Student: The target is shikimate kinase from Ekhidna: MSQKIFLIGLPGAGKTTLGLDLAVDLGVQFVDLDQDIEKAEKCSIREIFELKGEAHFRQLEKYHLEKVINEIDSFVMATGGGTPCFFDNMEVMQKAGTICYINTPIEEIQMRIEKDTTRPLMKTNTLENLLDQRKEWYRRADHTIQKYKELIAVFKS

The starting minibinder is: QEKKEWKAVFKEENGKDYLKIYKLENGEYKLIFDKELSKELTPDMLELVEELKKVVDMEIVFVN

How does it sit?

Tutor: Its helix lies against the target, with binder L46 meeting target I45, R46 and F49, and binder E47 pairing with target R58. From the strands, binder F33 covers target I113 and L121, while binder F62 rests on target R46, F49 and E50. All structures and binding changes here are computed predictions, unconfirmed by measurement.

Student: Each step mutates the incumbent, the best binder so far. How would you classify D44I with E47Q?

Tutor: Affinity-reducing, by prediction. Binder D44 touches target P11, and binder E47 engages target R58 and the backbone of G81 and G82. The variant cannot be placed reliably. Losing the charge at 47 may matter, but the mutations are not separated.

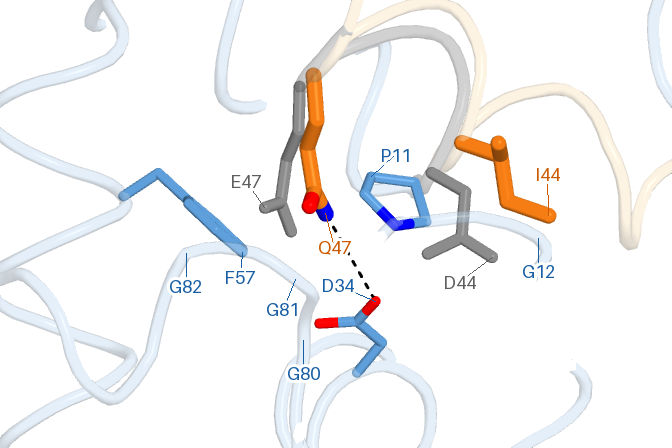
D44I and E47Q near target P11, D34 and G81, with old side chains gray, new ones orange and target residues blue. Only one of the repeated predictions is pictured each time, with dashes for its possible hydrogen bonds; the text goes by what most predictions agree on, which may be fewer bonds.

Student: What's the verdict on K39R with L46F?

Tutor: Neutral, with predicted binding about unchanged. Where lysine grazes target E38, arginine forms a salt bridge. Phenylalanine keeps target F49 but trades I45 and R46 for E54. The binder also shifts, so gains and losses may cancel.

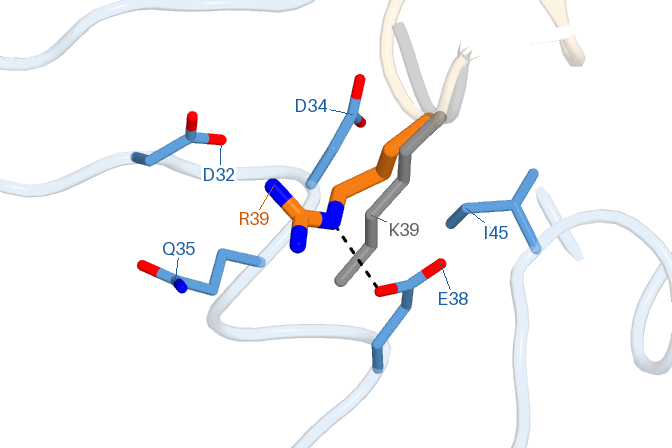
K39R near target D34, Q35 and E38, with the old binder laid onto the new pose.

Student: What's the binding outcome of F62E with V63W?

Tutor: A predicted reduction. Binder V63 only brushes target R46, whereas the ring at 62 lies against target R46, F49 and E50. No dependable pose emerges, perhaps because an acid replaces that ring beside an acidic neighbour, though the bulky tryptophan could contribute.

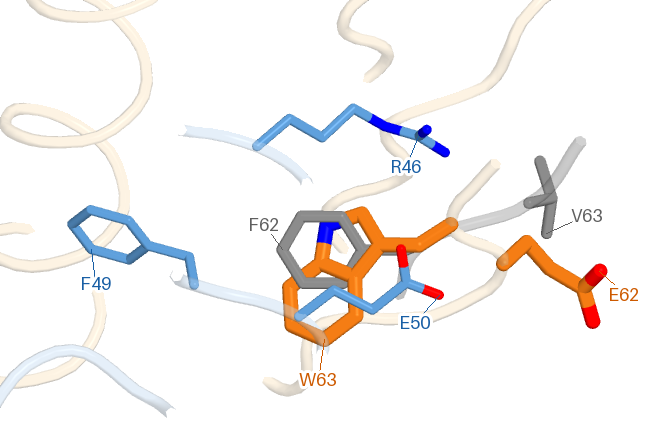
F62E and V63W laid onto the earlier pose, beside target R46, F49 and E50.

Student: How does F62K alone classify?

Tutor: As affinity-reducing in the prediction, again without a settled pose. This isolates position 62 and suggests that a flexible, charged chain cannot replace a ring against target R46 and F49.

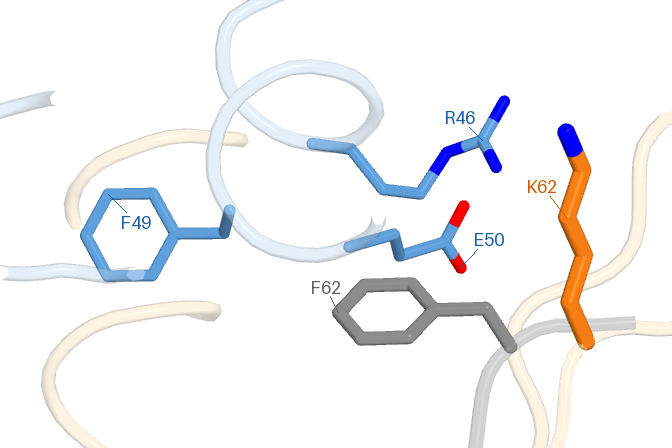
F62K beside target R46, F49 and E50.

Student: Your verdict on E12K?

Tutor: Neutral, as modelled. The glutamate hardly reaches target R46, so there is probably little to lose, and lysine merely puts a like charge nearby.

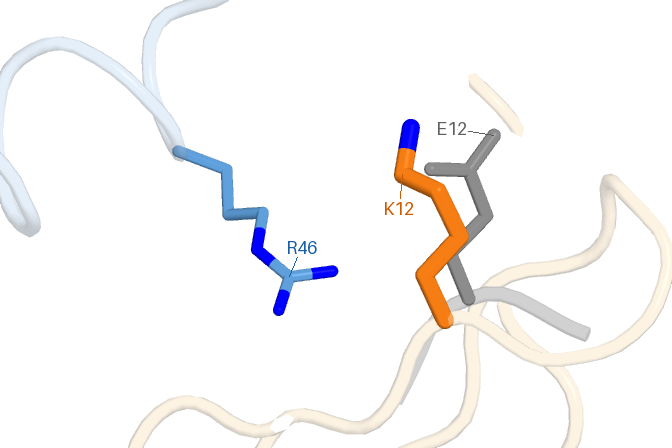
E12K beside target R46.

Student: What comes of E47F with F62D?

Tutor: A reduction in predicted binding. The salt bridge to target R58 and the ring against target F49 are removed together, and the variant has no trustworthy placement. Either loss could be responsible.

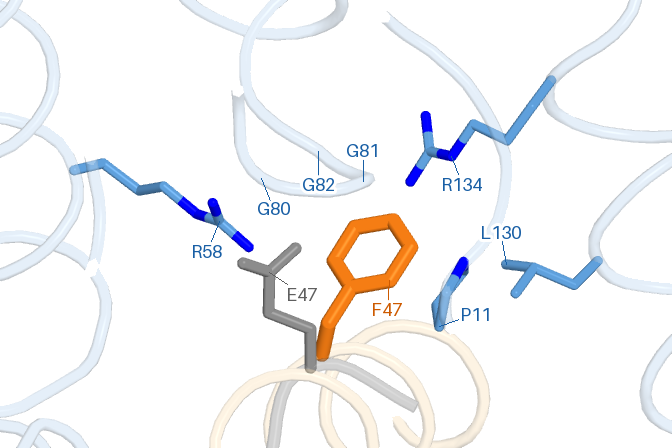
E47F near target R58, G81, G82 and R134.

Student: How would you classify D17E with E47D?

Tutor: Strongly affinity-enhancing, by prediction, and this becomes the incumbent. Binder position 17, previously without a steady partner, now forms a salt bridge with target R46. The shorter acid at 47 keeps target R58 and the G82 backbone, adds a bridge to R134, and no longer sits close to acidic D34 and E61. Better charge pairing plausibly explains the gain, though neither mutation can claim it alone.

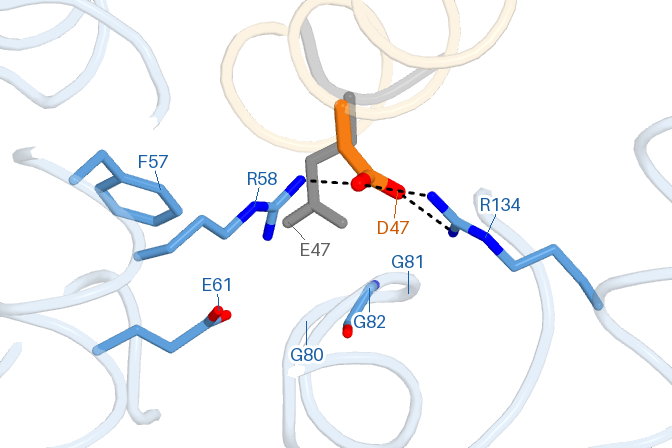
E47D among target R58, E61, G82 and R134.

Student: What's the verdict on K35R with K54E?

Tutor: Unfavourable, with weaker predicted binding. Arginine adds a hydrogen bond to the target R112 backbone but approaches positive target K115. Binder position 54 loses its salt bridge to target E54. Those costs may outweigh the new bond.

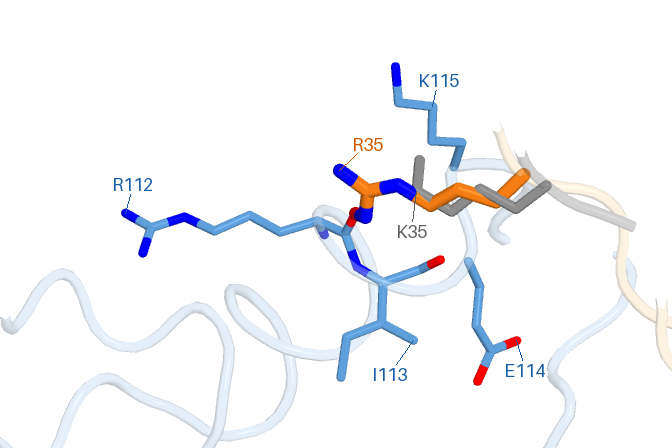
K35R beside target R112, I113 and K115.

Student: And the binding outcome of D47Y?

Tutor: A large predicted reduction. Tyrosine hydrogen-bonds to target D34 and contacts F49, F57 and G80, but gives up the links to target R58, R134 and G82. Extra packing apparently cannot replace the acid's interactions.

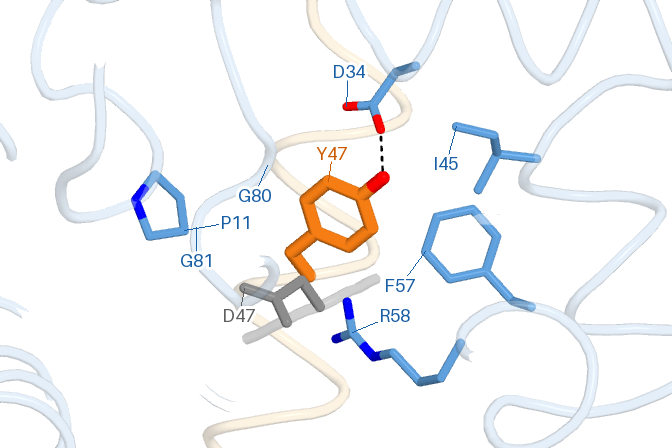
D47Y among target D34, F57, R58 and G80.

Student: Which class fits S38G with D47E?

Tutor: Strongly affinity-reducing, in the prediction. Binder S38 has no steady target partner, while D47 bridges target R58 and R134. The variant finds no reliable pose. Glutamate may fit less well, but the starting design docks with it, so a loop loosened by glycine could also matter.

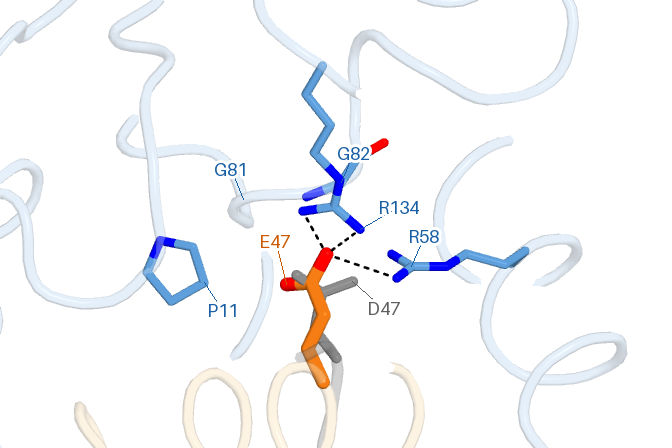
D47E near target R58, G82 and R134.

Student: Your verdict on L46F with L48A?

Tutor: Very unfavourable for predicted binding. These leucines touch target I45, R46 and F49, and target P11, respectively, and without them the placement is uncertain. L46F appeared earlier in a neutral pair, which casts suspicion on shrinking L48, although the background differs.

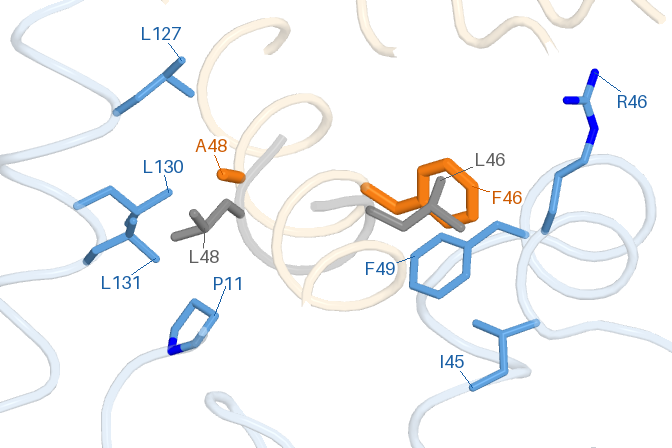
L46F and L48A near target P11, I45, F49 and L127.

Student: What's the outcome of P43N?

Tutor: No meaningful predicted shift. Either residue touches target I45. Elsewhere, binder K39 gains a salt bridge to target E38 while binder E51 loses its bridge to target R134, possibly an even trade.

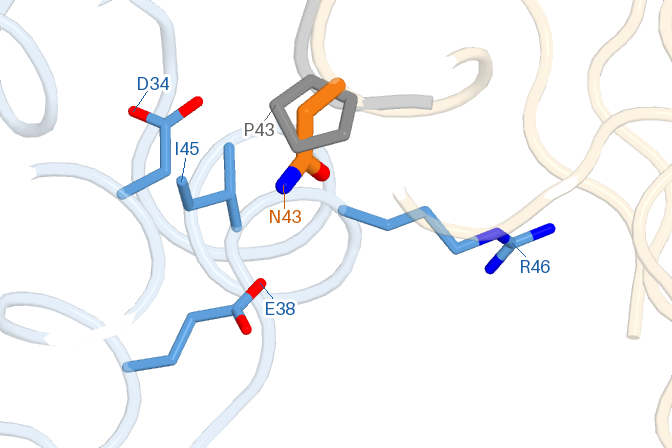
P43N near target D34, E38 and I45.

Student: How would you classify D47F with L52F?

Tutor: Affinity-reducing, as computed. The ring at 47 lies against target G81 and G82 but cannot pair with the arginines. Position 52 goes from skimming target T126, L127 and L130 to contacting M122. The lost charge is a likely cause, as with tyrosine.

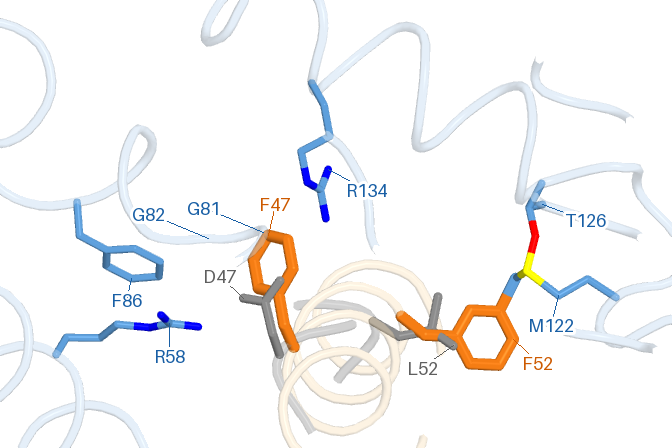
D47F and L52F near target R58, G82, M122 and R134.

Student: What's the verdict on V55I?

Tutor: Unfavourable, with weaker binding expected. Valine only grazes target T126, while isoleucine reaches target Q133. Binder V56 loses target T126, but other contacts appear, so the cause is unclear.

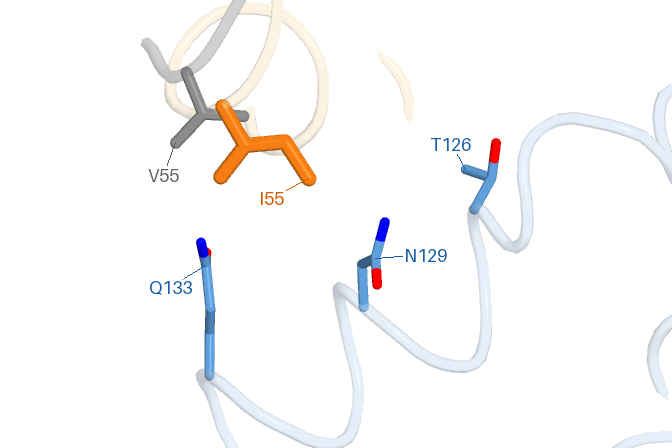
V55I beside target T126, N129 and Q133.

Student: What's the binding outcome of E12R with F62Y?

Tutor: A predicted improvement, and both mutations join the incumbent. Unlike the glutamate, arginine lies along target R46 despite their like charges, hydrogen-bonds to target S44 and forms a salt bridge with target E47. Tyrosine preserves the old ring's contacts. The new interactions point toward arginine, but no variant isolates it.

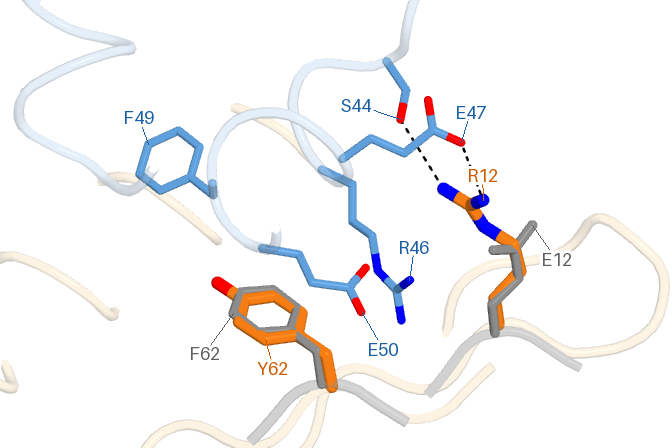
E12R and F62Y beside target S44, R46, E47 and F49.

Student: How does F10Q classify?

Tutor: As strongly affinity-reducing, by prediction. Binder F10 makes a backbone hydrogen bond to target R46, which glutamine scarcely touches. Binder E17, L46 and Y62 also lose contacts around that patch, despite gains elsewhere. The ring may help hold its strand in position.

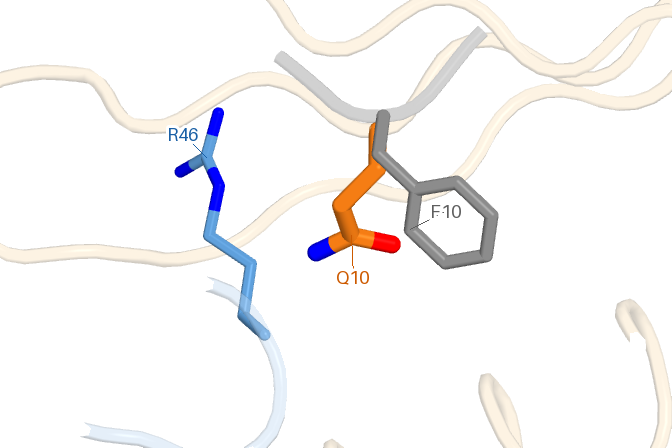
F10Q beside target R46.

Student: Your verdict on E51A?

Tutor: Favourable: predicted binding improves, making this the incumbent. Alanine keeps contact with target L130, gives up a salt bridge to target R134 and removes a negative charge near target E54. Relieving that repulsion may be worth more than the bridge, since binder D47 already engages that arginine.

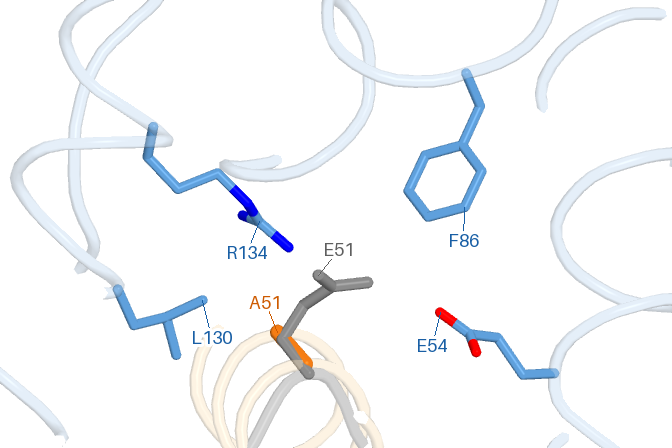
E51A near target E54, L130 and R134.

Student: What comes of I32E with V55I?

Tutor: A large reduction in predicted binding, with no convincing pose. Binder I32 rests against target R119 and L121, where glutamate would sacrifice nonpolar contact. V55I, near target T126, is already unfavourable alone in an earlier background, so both may contribute.

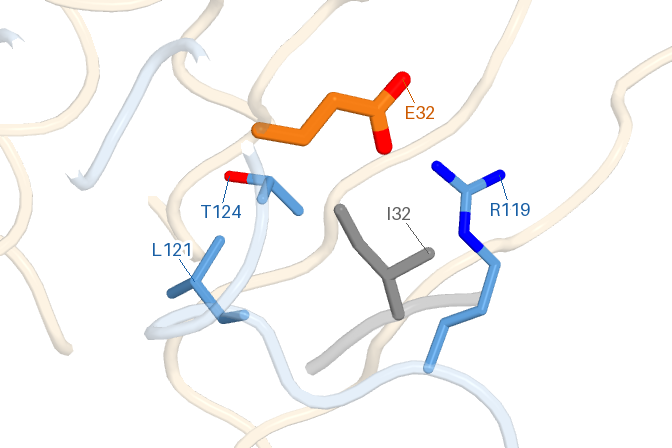
I32E laid onto the earlier pose, near target R119, L121 and T124.

Student: How would you classify E50Y?

Tutor: Neutral, by prediction, so the incumbent stays. Tyrosine keeps contact with target F49 and E54 and removes a like charge, while binder V56 loses target T126. Removing an acid near target E54 evidently does not always pay.

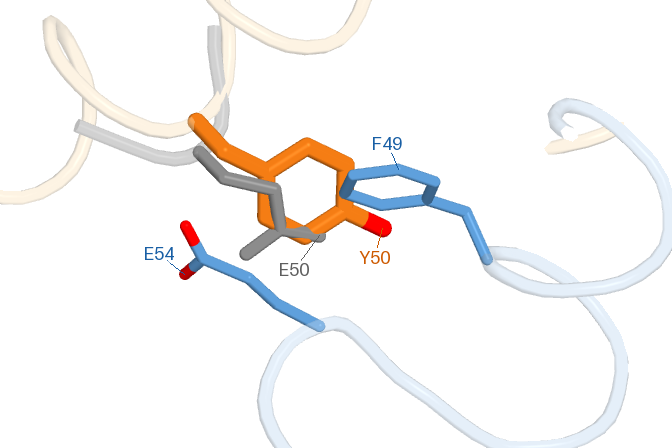
E50Y beside target F49 and E54.

Student: Which design is best overall?

Tutor: The one carrying E12R, D17E, E47D, E51A and F62Y. It has a confidently modelled interface and is predicted to bind far better than the start: QEKKEWKAVFKRENGKEYLKIYKLENGEYKLIFDKELSKELTPDMLDLVEALKKVVDMEIVYVN

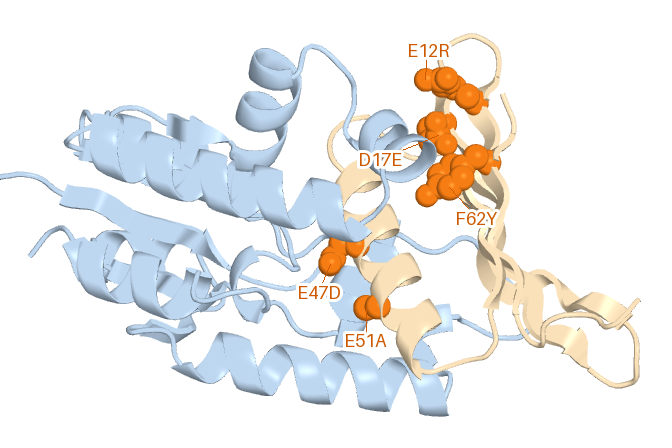
The final complex, with the target pale blue, the binder pale orange and side chains that differ from the start as orange spheres.

Student: So what does this target want from a binder?

Tutor: The predictions favor a short acid at binder 47, meeting target R58, R134 and the G82 backbone. Around target R46, they favor phenylalanine at binder 10, glutamate at 17, an aromatic ring at 62, and arginine at 12 reaching target E47. The gains involving 17 and 47, and 12 and 62, are known only as pairs.

Nonpolar side chains carry much of the rest: binder L46 against target I45 and F49, binder L48 against target L127, and binder I32 and F33 around target L121. Alanine suits binder 51, and lysine at binder 54 complements target E54.

The predictions argue against rings at binder 47, charges at 62, glutamine at 10 and isoleucine at 55. Less certainly, since the evidence comes from paired mutations, they discourage shrinking 48 or placing acids at 32 and 54.